# Designing a minibinder for the ribonuclease P protein component from Deferribacter

Target sequence: MKFTFKKYERIRKKKEFEHVFSSGRWLNSKYVDICYAFGQSRKAGFIVSKKISKKAVIRNKVKRKLREIYRLNKHSLPDNLQLIIVAKKGVDKLKYSDLENEIKTLFNYISDKID

Starting minibinder: MSEMLKELKEEASKDPALFLALRQYMLDNGFKFYSPSDFNKLSEDDVIDFLKKEPEYVGLYEEDFKDAQ

In silico complex, binder last:
């Protein structure tokens, strides 16, 4: 079991986003929302809009936190699940542990709904 | 569903930044969003209002999608 996050696991292409958004379901939470859909492989994407901060350095820091949390917790999800995590207001001021706990709770919810 | 909403939904299905922009408009205006079918909750007046604000909303996400192909 590997905790890497490789290029082929990243959602980057327009059609990859279209697939998840058009066929996915949304979970709404306090600091993130998650859109998830089934596909042929494990994939993840992370959206931190200018609504969170106009400073790119802050948005990139949030993206790195989200990627790290996903990388360490992705195996609690099916290996064919594709998801996009969308940051919400206040996420840039949240402690890593609180953000991780919120995301782990959402991942557990997704796993339980699939079972 | 109005023709304006139908056209907007079709465009959003092909444009991730627009999709997220429209979703964000809904959230800002008190709607819940669980799937694309929730776009049908928008009135014709909501669609007109969104279209006036579209550059602002799309601008929130443009950097995340400028390199997408």
């Amino acid at each position: 079991m590997k905790f890497t996050f490789k290029k082929y696991e990243r959602i980057r292409k327009k059609k990859e986003f279209e697939h998840v958004f058009s066929s996915g379901r949304w979970l709404n939470s306090k600091y993130v929302d998650i859109c998830y859909a089934f596909g042929q492989s494990r994939k993840a994407g992370f959206i931190v809009s200018k609504k969170i901060s106009k400073k790119a350095v802050i948005r990139n820091k949030v993206k790195r936190k989200l990627r790290e949390i996903y990388r360490l917790n992705k195996h609690s999800l099916p290996d064919n699940l594709q998801l996009i995590i969308v940051a919400k207001k206040g996420v840039d001021k949240l402690k890593y542990s609180d953000l991780e706990n919120e995301i782990k709770t959402l991942f557990n919810y997704i796993s339980d709904k699939i079972d | 569903m109005s023709e304006m909403l139908k056209e907007l939904k079709e465009e959003a299905s092909k444009d991730p930044a627009l999709f997220l922009a429209l979703r964000q408009y809904m959230l800002d205006n008190g709607f819940k969003f669980y799937s694309p079918s929730d776009f049908n909750k928008l009135s014709e007046d909501d669609v007109i209002d969104f279209l006036k604000k579209e550059p602002e909303y799309v601008g929130l996400y443009e950097e995340d999608f400028k390199d997408a192909q």

All structures and binding outcomes here are computer predictions, not measurements.

1. Are D15I, P16N and E63F together beneficial, detrimental or neutral? The binder's Asp15 grazes target Lys14 and Glu18, Pro16 nestles against those residues plus Phe17 and Phe21, and Glu63 touches Lys50 and pairs with Arg59. The prediction is strongly detrimental, with no reliable binding pose. Lost proline packing and lost charge pairing could both contribute.

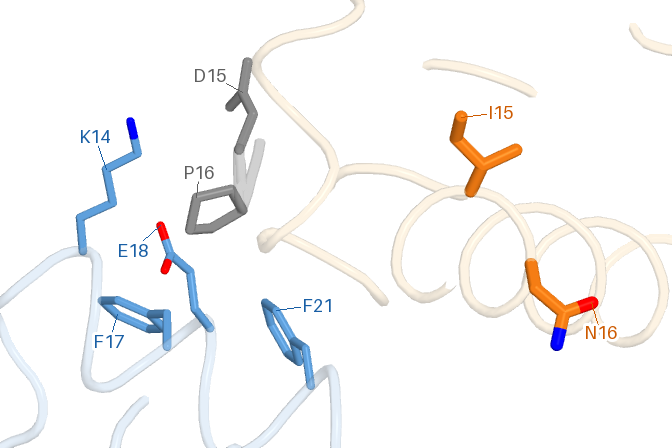
P16N and D15I overlaid on the earlier pose near target Lys14, Phe17, Glu18 and Phe21, with old side chains gray, new ones orange and target residues blue. Here and below, any dashes link polar atoms that lie close in one sampled model; a bond that most other predictions lack is treated as absent in the text.

2. The template is still the starting design, whose Leu20 rests against target Phe21, Trp26 and Ile47. Does L20K raise, lower or preserve binding? It lowers predicted binding sharply, leaving no dependable pose. Burying a charge in this hydrophobic patch is probably too costly.

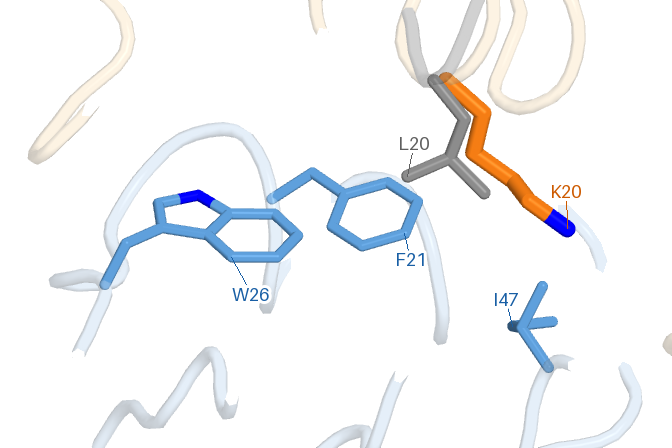
L20K overlaid on the earlier pose, with target Phe21, Trp26 and Ile47.

3. Binder Asp15 skims target Lys14 and Glu18, Asp28 forms a salt bridge with Lys51, and Pro36 touches Ser22. After D15K, D28W and P36N, is binding more or less avid? Far less, the model suggests, and the placement becomes uncertain. The lost bridge is one suspect, but the mutations cannot be separated.

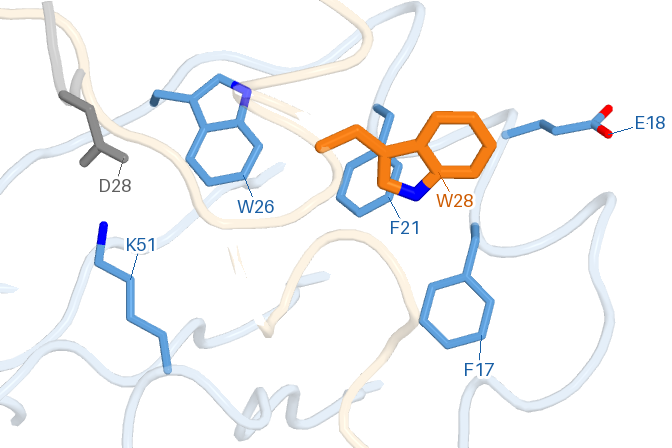
D28W overlaid on the earlier pose, with target residues including Trp26 and Lys51.

4. Could Q24S, L27F and F65N weaken the interaction? In the binder, Gln24 lies along target Lys51, Leu27 brushes Asp33, and Phe65 sits against Phe17 and Ile47. Yes, the predicted weakening is severe, and no convincing complex emerges. A small polar asparagine seems ill suited to that hydrophobic surface, though the other changes may share the blame.

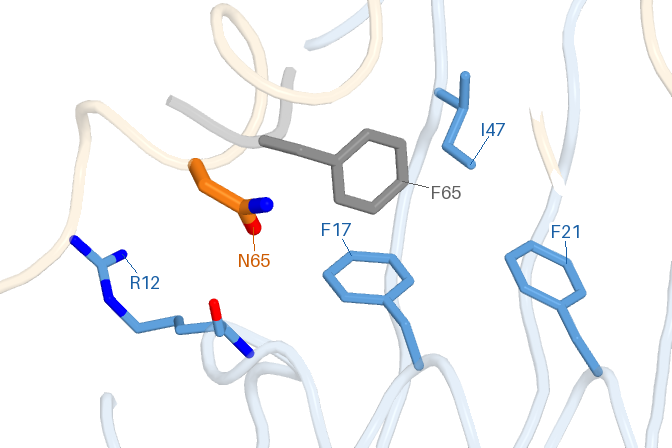
F65N with target Arg12, Phe17, Phe21 and Ile47.

5. Is D28V, which replaces a binder aspartate paired with target Lys51, helpful, harmful or neutral? It is predicted to be harmful. Valine makes no lasting target contact, and binder Leu60 stops packing against Lys50. Without a negative charge, the position probably has little to offer the lysine.

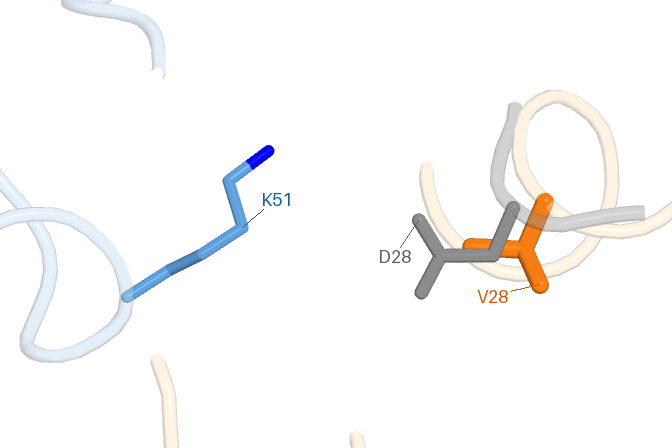
D28V beside target Lys51.

6. Consider K14E, Y34G and A68L. Binder Lys14 makes a backbone hydrogen bond to the target's own Lys14, which Ala68 also touches, while Tyr34 bonds backbone to backbone with Trp26. Does binding rise, fall or hold? It falls steeply in the prediction. Glu14 keeps its bond, but Gly34 only grazes Trp26, Leu68 finds no steady partner, and binder Pro16 loses target Glu18. Glycine's flexibility may loosen the backbone pairing, though this step cannot isolate that.

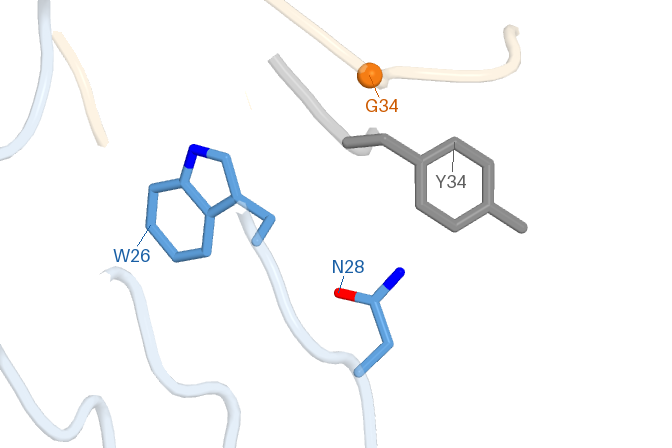
Y34G near target Trp26 and Asn28.

7. Binder Tyr61 lies against target Ile47 and Ser49. Is the grip tighter or looser after Y61V? It is predicted to be much looser, with no trustworthy pose. Valine is hydrophobic, but probably too short to cover what the aromatic ring covers.

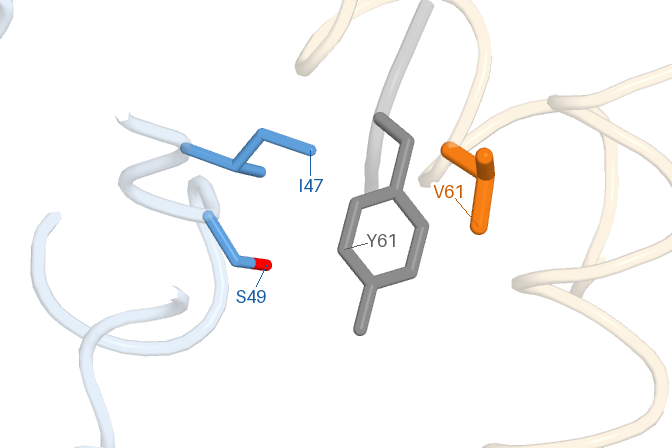
Y61V with target Ile47 and Ser49.

8. Binder Ser13 lightly touches target Glu18, Tyr34 pairs with Trp26's backbone, and Leu60 bonds to Lys50's backbone while leaning on Lys50 and Lys51. Could S13A, Y34G and L60W weaken binding? Yes, the model expects so. Ala13 still grazes Glu18, and both backbone bonds survive, so glycine need not break the Trp26 pairing. Trp60 rests on Lys51 but no longer on Lys50, which may explain part of the loss.

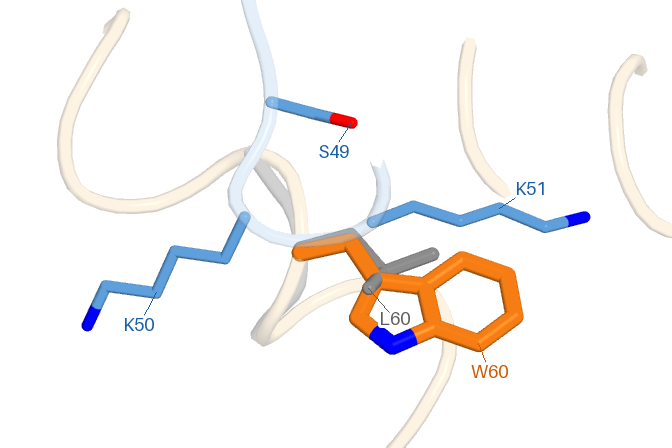
L60W beside target Ser49, Lys50 and Lys51.

9. Do R23F, I48R and A68L help, hurt or make no difference? Binder Arg23 lies against target Trp26, hydrogen-bonds to Asn28 and forms a salt bridge with Asp33. Ile48 has no steady target contact, and Ala68 touches Lys14. The set is predicted to hurt badly, and no reliable pose remains. Phenylalanine cannot replace arginine's polar bonds, while Arg48 might disturb the binder's own fold.

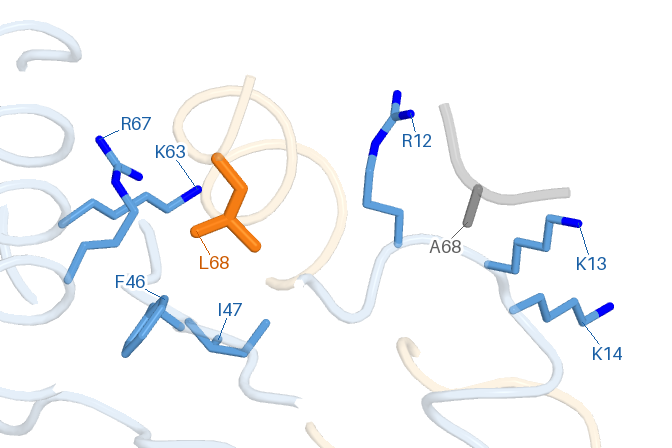
A68L overlaid on the earlier pose, with target residues including Arg12, Lys13 and Lys14.

10. Take R23E, D28G and E63R, at binder residues that form salt bridges with target Asp33, Lys51 and Arg59, respectively. Is binding raised, lowered or preserved? Predicted binding is greatly lowered, and the model cannot place the binder with confidence. The charge reversals would put like charges face to face and glycine removes the other pairing, so the damage may be shared.

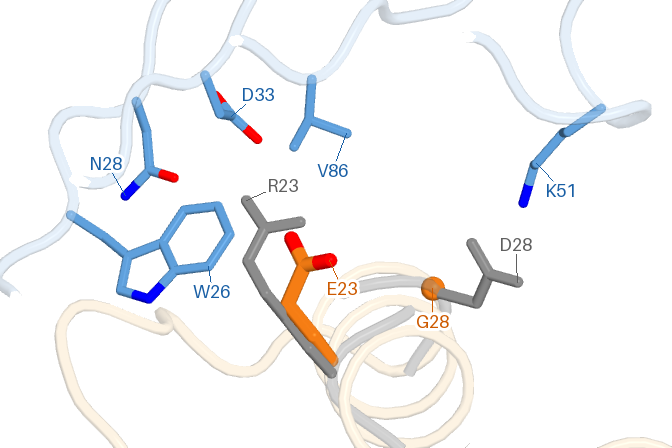
R23E and D28G overlaid on the earlier pose, with target Trp26, Asn28, Asp33 and Lys51.

11. After D28S replaces the binder aspartate facing target Lys51, is binding more or less avid? Much less, by prediction, with no settled pose. Neither serine nor valine substitutes for aspartate, which points to the charge. The contacts do not explain why serine fares worse.

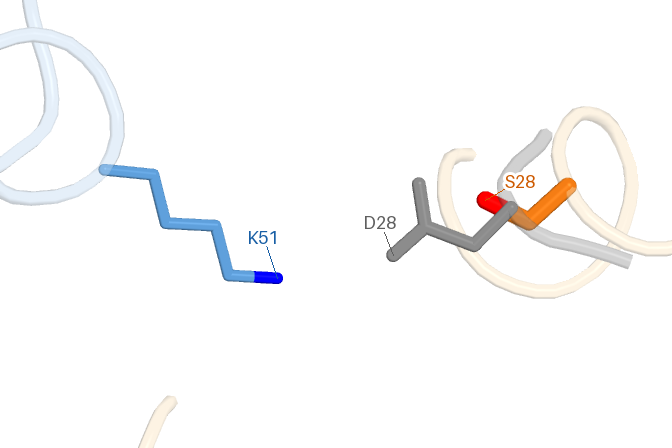
D28S beside target Lys51.

12. Binder Asp64 touches target Ile47 and forms a salt bridge with Lys63. Could D64P weaken the interaction? Probably not: predicted binding stays about the same, and the template is unchanged. Proline keeps the Ile47 contact but loses the bridge, suggesting that this pairing is dispensable or its loss is offset.

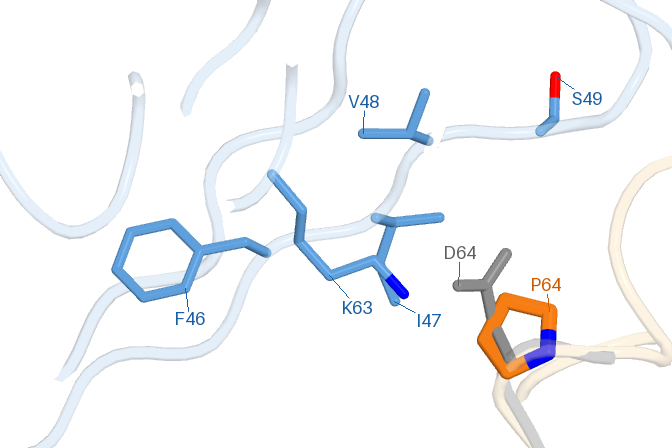
D64P with target Phe46, Ile47, Val48, Ser49 and Lys63.

13. Is F33P beneficial, detrimental or neutral? Binder Phe33, in a loop, rests on target Trp26 and makes a backbone hydrogen bond to Asn28. The model finds it highly detrimental and gives no dependable pose. Proline removes the aromatic ring and the backbone NH, probably disrupting how the loop meets the target's strand.

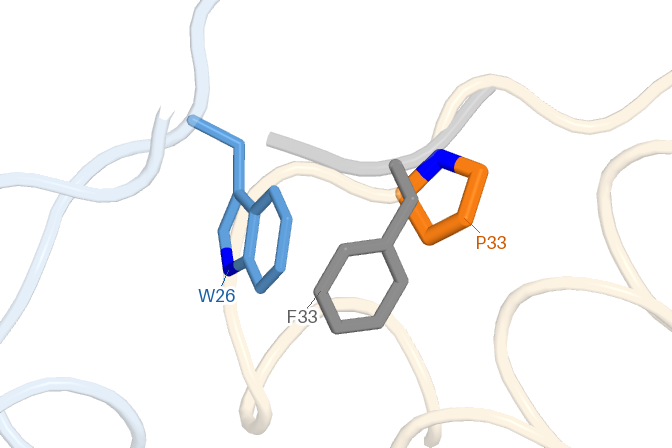
F33P overlaid on the earlier pose, beside target Trp26.

14. Binder Phe19 covers target Phe21 and Trp26, Arg23 engages Trp26, Asn28 and Asp33, and Ala68 meets Lys14. Do F19V, R23K and A68V raise, lower or maintain binding? They lower it drastically in the prediction, leaving the placement unresolved. Valine offers less surface than phenylalanine, and lysine keeps arginine's charge without its flat, hydrogen-bonding head. Either could matter.

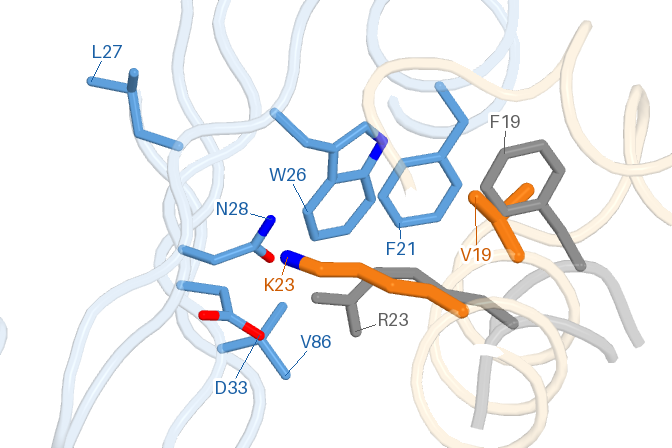
R23K and F19V overlaid on the earlier pose, with target Phe21, Trp26, Asn28 and Asp33.

15. Binder Asp64 contacts target Ile47 and pairs with Lys63. After D64E, does the binder hold on more or less avidly? More avidly, the model predicts, and this design becomes the template. Glu64 has the same partners, so the contacts alone do not explain the gain. Its extra methylene may let it reach them more comfortably.

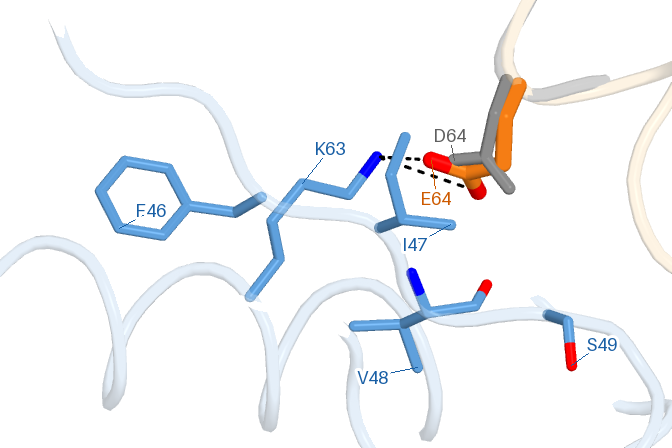
D64E with target Phe46, Ile47, Val48, Ser49 and Lys63.

16. Could F19Y, Y61A and E63D weaken binding? In the template, Phe19 lies on target Phe21 and Trp26, Tyr61 meets Ile47 and Ser49, and Glu63 pairs with both Lys50 and Arg59. Yes, the predicted loss is large. Tyr19 adds hydrogen bonds to Trp26 and Phe21's backbone, and binder Glu64 and Asp67 pick up target Ser49 and Arg59. But Ala61 loses touch with the target, Asp63 keeps only Lys50, and binder Leu20, Arg23 and Glu24's position, here still Gln24, lose packing against Ile47, Asp33 and Lys51, respectively. As with Y61V, removing the ring is a likely contributor.

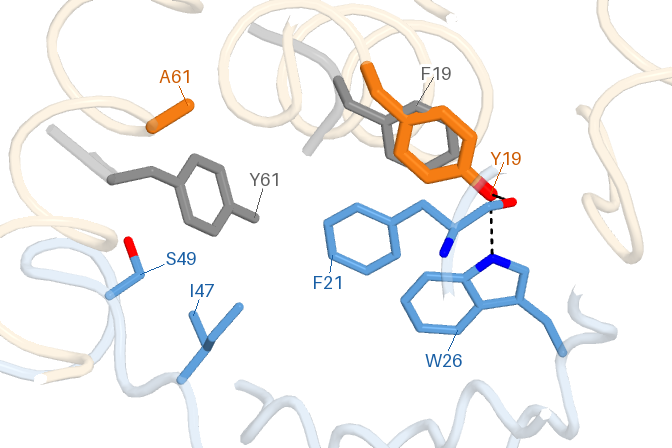
F19Y and Y61A with target Phe21, Trp26, Ile47 and Ser49.

17. Is F65M, at the binder ring that meets target Phe17 and Ile47, favorable, unfavorable or neutral? The prediction is unfavorable. Methionine keeps both partners, and binder Glu64 gains target Val48. However, binder Leu20 loses Trp26, Arg23 loses its bond to Asn28, and Ala68 leaves Lys14. A rigid ring may seat the whole binder better than a flexible chain.

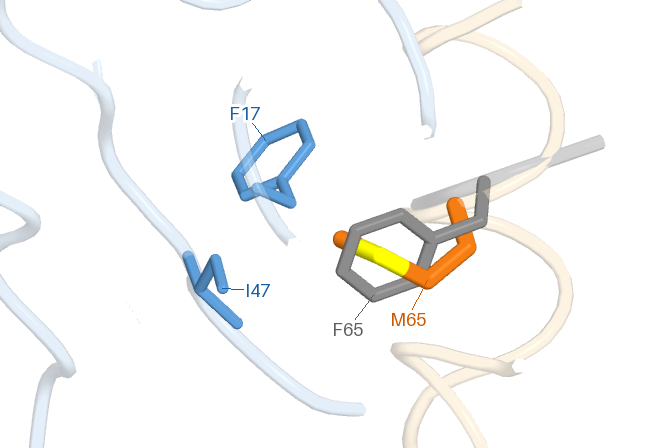
F65M with target Phe17 and Ile47.

18. Consider D15N, Q24E and A68L, where binder Asp15 skims target Glu18, Gln24 lies along Lys51 and Ala68 touches Lys14. Does binding rise, fall or hold? It is predicted to rise, and all three mutations are kept. Asn15 still grazes Glu18, perhaps with less repulsion, and Glu24 adds a salt bridge to Lys51. Leu68 spreads across Lys13, Lys14 and Phe17, while Glu64 gains Val48. No mutation can take sole credit, and A68L also appears in two sets that fare poorly.

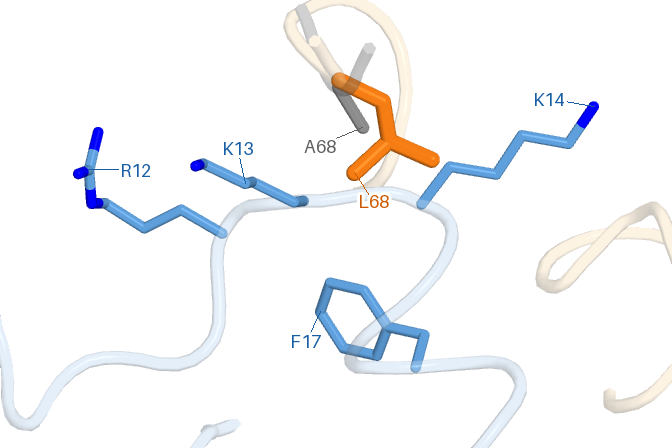
A68L with target Arg12, Lys13, Lys14 and Phe17.

The best design carries D15N, Q24E, D64E and A68L. It is predicted to bind far better than the start, with a confidently modelled interface.

Final minibinder: MSEMLKELKEEASKNPALFLALREYMLDNGFKFYSPSDFNKLSEDDVIDFLKKEPEYVGLYEEEFKDLQ

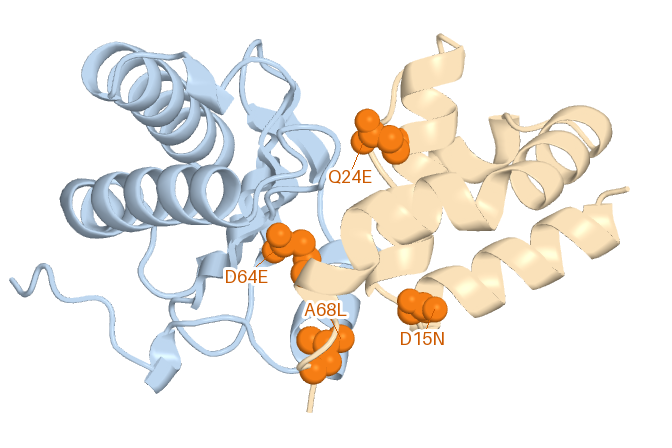
The final complex, with the target pale blue, the binder pale orange and side chains that differ from the start shown as orange spheres.

The predictions favor a binder that covers the target's hydrophobic Phe17, Phe21, Trp26 and Ile47. Single mutations support leucine at binder position 20 and aromatic rings at 33, 61 and 65. Pro16 and Phe19 complete the cover, though they change only alongside other residues. Backbone hydrogen bonds from binder positions 14, 33, 34 and 60 help secure the edges.

Around this patch, the predictions favor matching charges: binder Asp28 for target Lys51, and Glu64, in preference to aspartate, near Lys63. Combined mutations give more tentative support to Arg23 facing Asp33, Glu24 facing Lys51, Glu63 facing Arg59, and Leu68 lying against Lys13, Lys14 and Phe17. The changes to avoid, by these predictions, are putting a charge in the hydrophobic patch, trimming the aromatic rings, placing proline at 33 and neutralizing Asp28.